Nanobody variants against a bacterial transmembrane anchor protein

The target was a bacterial transmembrane anchor protein, possibly a single domain of it: MIANEAPFQTKEMMLVLQPNEGAEIKAAMREGDSFVFTWKAEGGAVNFDMHGEPPNAGDQFSSYWRDREQTAAHGNFIAPFDGAHGWYWSNKGTQPVTVIVRVSGFFEKLYRP

The starting nanobody, numbered sequentially along its chain, was: QVQLVESGGGLVRPGGSLRLSCAASGSTFGIRFMGWYRQAPGKQRELVARIGIKGTTEYADSVKGRFTISRDNAKNAVYLQMNSLKPEDTAVYYCNAQKGYSSDDQYWGQGTQVTVSS

All structures and binding effects described here were computed rather than observed.

The first variant carried Gly30→Asp in the binder's CDR1, and its predicted affinity rose far above that of the starting design. Gly30 had made no lasting contact. The aspartate lay against the target's Gly22 and Tyr88, hydrogen bonding to the backbone of the former and to the tyrosine, while binder Ser27 gained a bond to the backbone of target Asn20. A short hydrogen-bond acceptor apparently anchored an underused part of the loop. The mutation was kept.

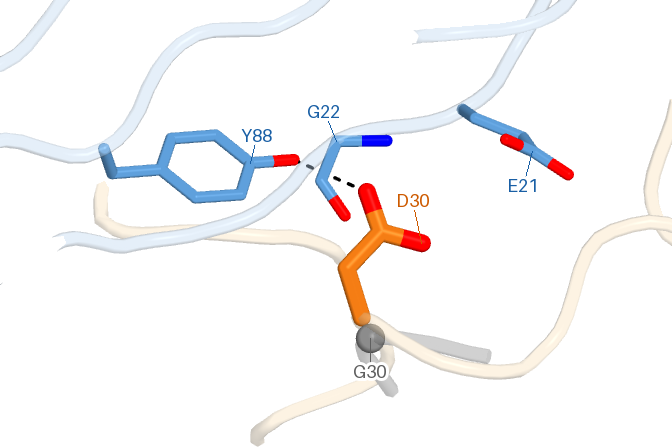
Gly30→Asp near target Glu21, Gly22 and Tyr88, with the old side chain in gray, the new one in orange and target residues in blue. Only one of the repeated predictions is pictured each time, with dashes for its possible hydrogen bonds; the text counts only contacts that most of the models share.

With Lys54→Met + Gly100→Ala, in CDR2 and CDR3, the binder was predicted to bind far less readily than the best design so far. Lys54 had rested against target Gly58 and Asp59, bonding to Asp59 through its own backbone, and Gly100 had grazed target Tyr88. The variant could not be placed reliably, so the lost charge and the added methyl group could not be told apart as causes.

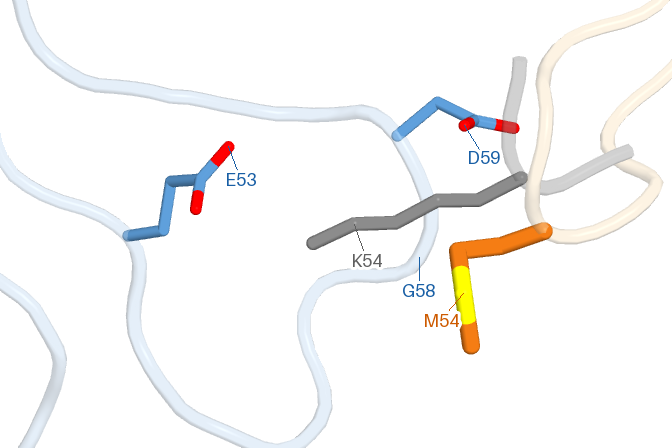
Lys54→Met with target Glu53, Gly58 and Asp59.

Next came Ile53→Arg in CDR2, which left modelled binding about the same. The arginine preserved the backbone bond to target Asp59 and added a salt bridge to target Glu24. Meanwhile, binder Arg32 gave up its bridge to target Glu53 and contacted the target's Phe61 and Asp59 backbone instead. Gains and losses seemed to cancel, and Ile53 stayed.

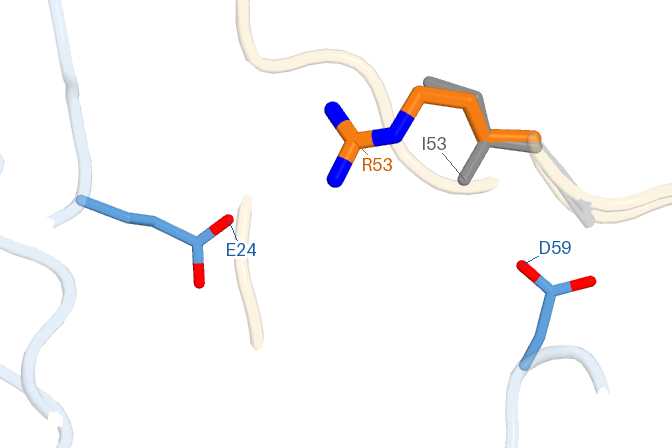
Ile53→Arg with target Glu24 and Asp59.

The predicted affinity of Gly52→Asp + Ser102→Lys sank far below that of the best design so far. Gly52 in CDR2 had only brushed target Asp59, and Ser102 in CDR3 had done the same with target Arg66. No dependable bound structure emerged. Each mutation put a charge near a like charge on the target, though neither was tested alone.

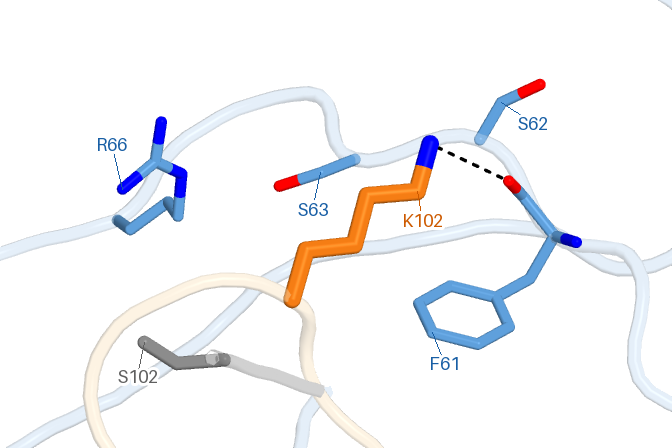
Ser102→Lys with target Phe61, Ser62, Ser63 and Arg66.

Carrying Asp30→Asn + Gly52→Thr, the binder was expected to bind much less readily. Its position on the target became uncertain. The amide may have been a poorer partner for target Gly22 and Tyr88 than the carboxylate, or a branched side chain may not have fitted where glycine had sat beside target Asp59.

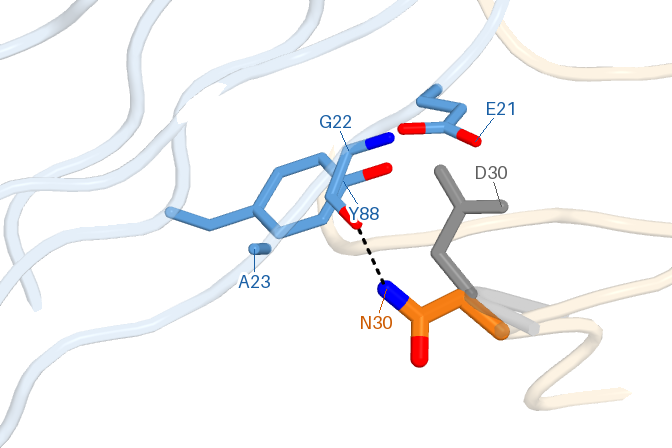
Asp30→Asn with target Glu21, Gly22, Ala23 and Tyr88.

Lys54→Arg + Tyr101→Gln was examined next, and predicted binding was greatly diminished. Tyr101 in CDR3 had hydrogen bonded to target Glu24, His51 and Glu53, with its ring among Asp49, Phe61 and Tyr88. The arginine preserved the charge at binder position 54, yet no trustworthy complex was obtained, leaving the cause unresolved.

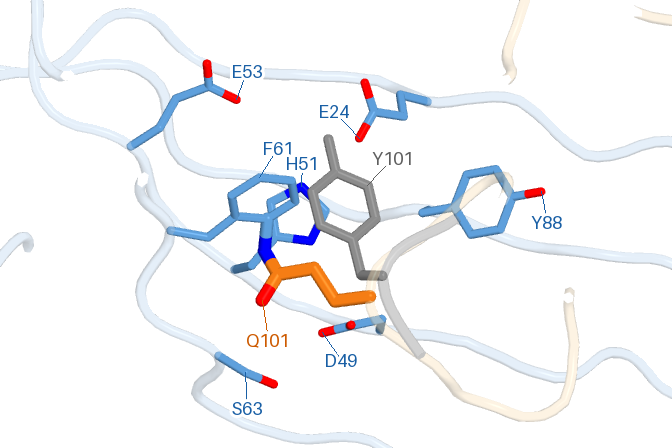
Tyr101→Gln with target Glu24, Asp49, His51, Glu53, Phe61, Ser63 and Tyr88.

The Lys99→His variant, altered in CDR3, had a predicted affinity far below that of the best design so far. Lys99 had bonded to the backbone of target Asn20, despite lying near the like charge of target Lys92. Histidine only skimmed Asn20 and Tyr88. Binder Gln1 also lost its contact with Asn20, and binder Asp30 its bond to target Gly22, which a new bridge from binder Arg32 to target Glu24 did not offset. Lysine's reach seemed to secure this whole edge of the interface.

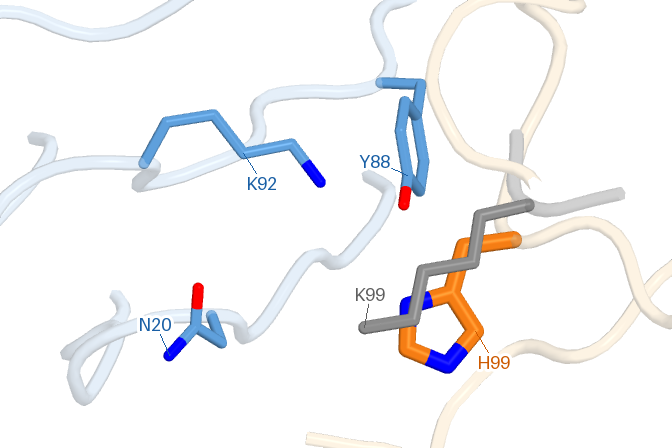
Lys99→His with target Asn20, Tyr88 and Lys92.

With Arg32→Gln in CDR1, the binder was predicted to bind about as before. The salt bridge to target Glu53 gave way to a faint contact with Glu24. Binder Tyr101 lost its bond to target His51, while binder Phe33 came to rest against target Phe61. The bridge therefore looked dispensable in this setting, but with no gain, Arg32 was retained.

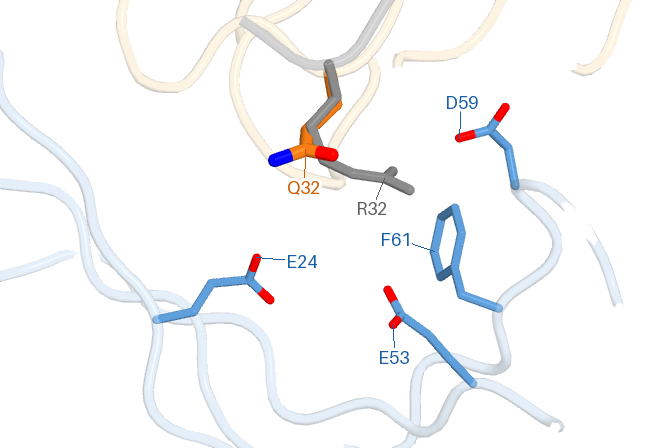
Arg32→Gln with target Glu24, Glu53, Asp59 and Phe61.

The following variant combined Asp30→Lys + Asp105→Arg, and computed binding was sharply reduced. Asp30 had bonded to target Gly22 and Tyr88, and Asp105 in CDR3 had formed a salt bridge with target Lys92. Reversing both charges left no credible binding arrangement, plausibly because lysine cannot accept hydrogen bonds as aspartate does and arginine cannot pair with Lys92.

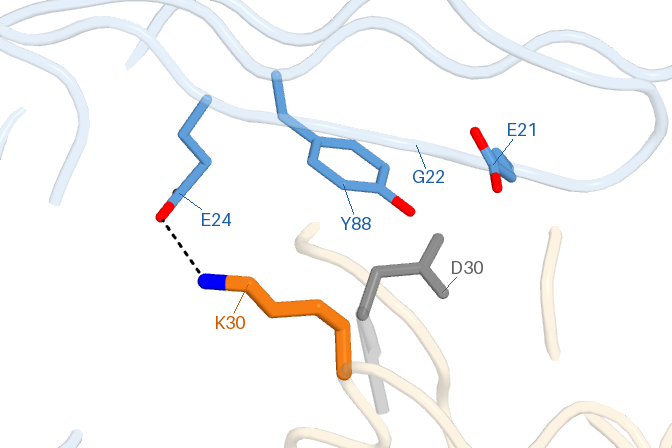
Asp30→Lys with target Glu21, Gly22, Glu24 and Tyr88.

The expected affinity of Arg32→Leu + Gly52→Asn dropped far below that of the best design so far. This variant also lacked a well-defined placement. Since glutamine had shown that the bridge from Arg32 to target Glu53 could be spared, suspicion fell on crowding at binder position 52, although leucine beside an acidic patch could also have been responsible.

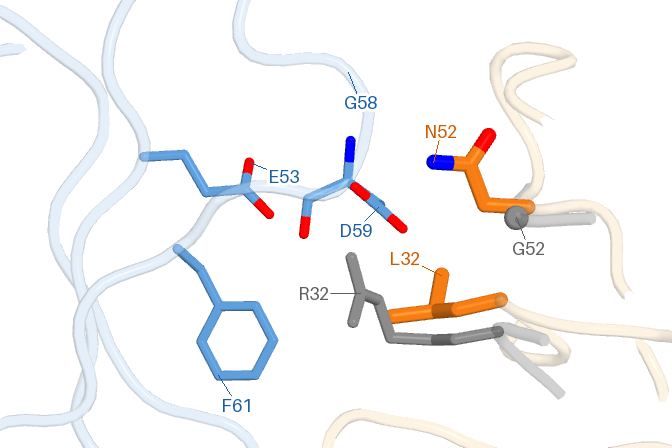
Arg32→Leu + Gly52→Asn with target Glu53, Gly58, Asp59 and Phe61.

Bearing Phe33→Arg + Ser102→Tyr, the binder was modelled as binding about as readily as before. The tyrosine reached much further than serine, lying against target Asn47, Phe48, Arg66 and Arg68 and bonding to the backbones of Phe48 and Asp67. In CDR1, however, Arg33 did not replace the phenylalanine's contact with target Asp59, and binder Ser27 lost its bond to target Asn20. These effects may have balanced, and neither mutation was kept.

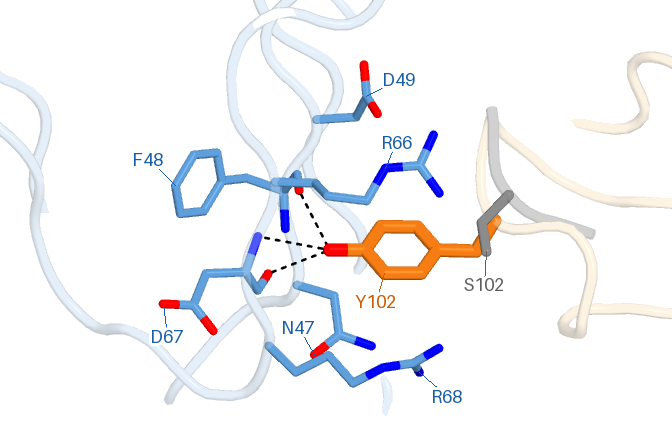
Ser102→Tyr with target Asn47, Phe48, Asp49, Arg66, Asp67 and Arg68.

Ser102→Trp + Gln106→Thr, both in CDR3, was then examined, and predicted binding was enhanced. Where serine had hardly met target Arg66, tryptophan spread across Asn47, Phe48, Arg66, Asp67, Arg68 and Tyr88. A broad ring generally suits such a surface of aromatic and arginine side chains. Binder residue 106 made no persistent contact before or after, and binder Arg32 gained a bond to the backbone of target Asp59. The contacts pointed to tryptophan without isolating its effect, and both mutations were carried forward.

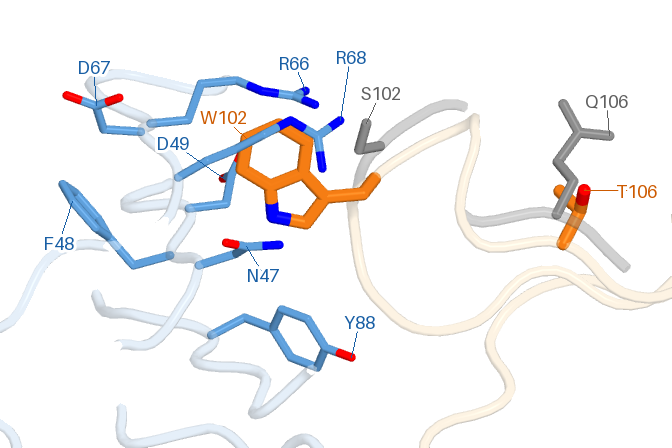
Ser102→Trp + Gln106→Thr with target Asn47, Phe48, Asp49, Arg66, Asp67, Arg68 and Tyr88.

The Lys54→Leu + Trp102→Tyr variant was predicted to have lower affinity than the best design so far. Leucine maintained the contacts with target Gly58 and Asp59 but removed a positive charge from an acidic neighborhood. Tyrosine bonded to the target backbone at Phe48 and Asp67, yet covered less surface and no longer lay against Tyr88. Either change could have accounted for the decline.

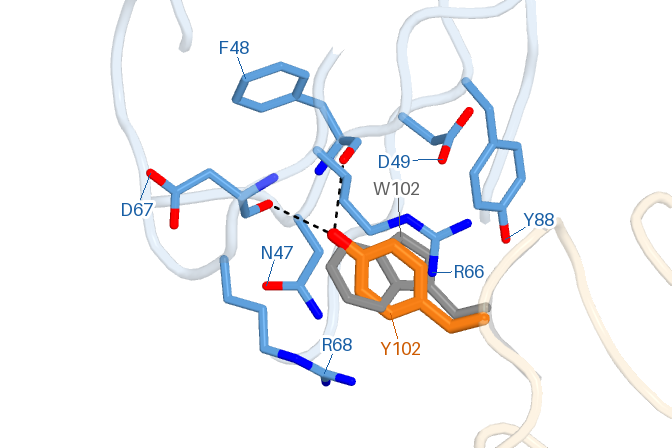
Trp102→Tyr with target Asn47, Phe48, Asp49, Arg66, Asp67, Arg68 and Tyr88.

With Trp102→Phe + Asp105→Arg, the binder was predicted to bind far less readily. Phenylalanine occupied much the same patch as tryptophan, exchanging target Asp67 for Asp49. Arg105 bonded to target Tyr88 and the Asn20 backbone, but the salt bridge to target Lys92 was gone. The charge reversal seemed the likelier cause, though the smaller ring may have contributed.

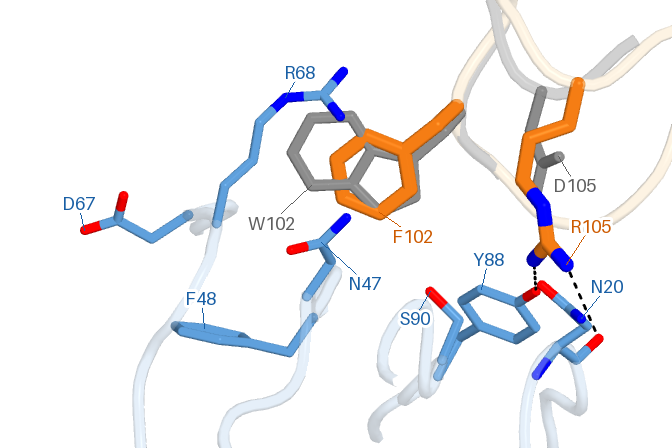
Trp102→Phe + Asp105→Arg with target Asn20, Asn47, Phe48, Asp67, Arg68, Tyr88 and Ser90.

Phe29→Ser + Tyr101→Thr was examined next, and modelled binding was improved. In CDR1, Phe29 had not engaged the target, and serine only grazed its Gly22. Threonine surrendered the tyrosine's bonds to target Glu24, His51 and Glu53, instead bonding to Asp49 and nestling against Asp49 and Phe61. Binder Arg32 lost its bond to target Asp59 but now bridged to Glu24 and touched Phe61, albeit near the like charge of target Lys26. The smaller residue at 101 may have made room for it, though Ser29 could also have reshaped CDR1. Both mutations were kept.

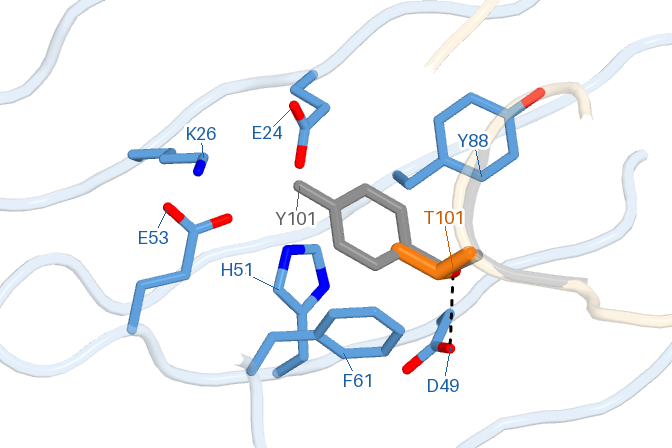
Tyr101→Thr with target Glu24, Lys26, Asp49, His51, Glu53, Phe61 and Tyr88.

The predicted affinity of Trp102→Gln fell below that of the best design so far. Glutamine made only glancing contact with target Asn47, Phe48, Arg68 and Ser90, in place of the ring's broad coverage. As a lone mutation, it supported the inference that tryptophan's large, flat surface mattered here.

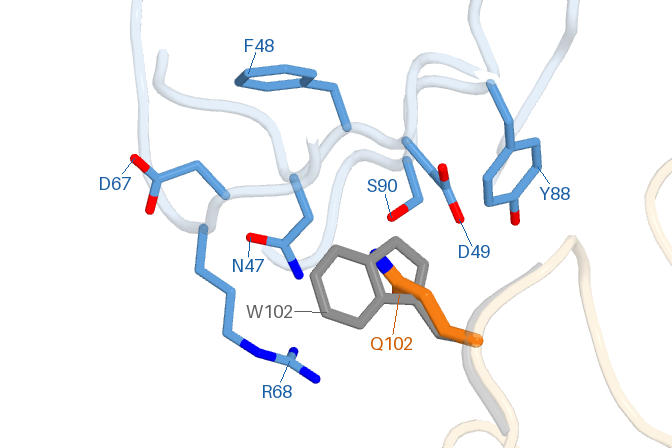
Trp102→Gln with target Asn47, Phe48, Asp49, Asp67, Arg68, Tyr88 and Ser90.

With Asp104→Tyr in CDR3, the binder was expected to bind less readily. Aspartate had formed a salt bridge with target Arg68, which tyrosine scarcely reached. A new bond from the backbone of binder Thr101 to target Arg66 did not compensate, suggesting that charge was worth more than bulk at this position.

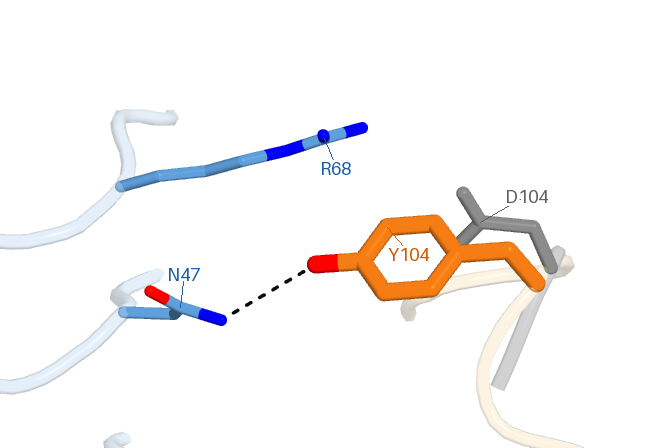
Asp104→Tyr with target Asn47 and Arg68.

The best design overall carried Phe29→Ser + Gly30→Asp + Tyr101→Thr + Ser102→Trp + Gln106→Thr. Its interface was modelled with confidence, and it was predicted to bind far better than the starting nanobody.

Its sequence was: QVQLVESGGGLVRPGGSLRLSCAASGSTSDIRFMGWYRQAPGKQRELVARIGIKGTTEYADSVKGRFTISRDNAKNAVYLQMNSLKPEDTAVYYCNAQKGTWSDDTYWGQGTQVTVSS

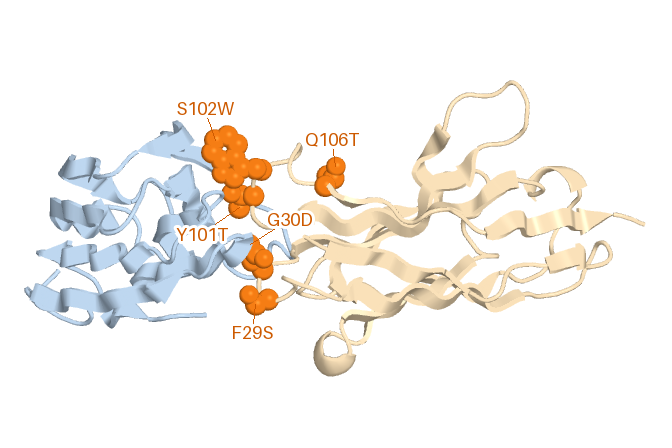
The final complex, with the target in pale blue, the binder in pale orange and side chains that differ from the start as orange spheres.

Taken together, the predictions favored an aspartate at binder position 30 to hydrogen bond with target Gly22 and Tyr88, and a lysine at 99 to reach the backbone of target Asn20. They favored a large aromatic residue at 102, with tryptophan in the best designs, over the target's Asn47, Phe48, Arg66, Arg68 and Tyr88. Acidic residues at binder positions 104 and 105 matched target Arg68 and Lys92. At 101, a small polar threonine beside target Asp49 and Phe61 did well in combination with Ser29, and binder Arg32 then paired with target Glu24 and Glu53, although that arginine had earlier been replaceable by glutamine.

Binder residues 53 to 56 held target Asp59 largely through their backbone. The predictions favored leaving Gly52 and Lys54 in place, with the caveat that every unfavorable replacement there came with a second mutation. They argued against shortening Lys99 to histidine, trading the ring at 102 for glutamine, or giving up the aspartates at 30, 104 and 105, of which only Asp104 was replaced on its own in a variant.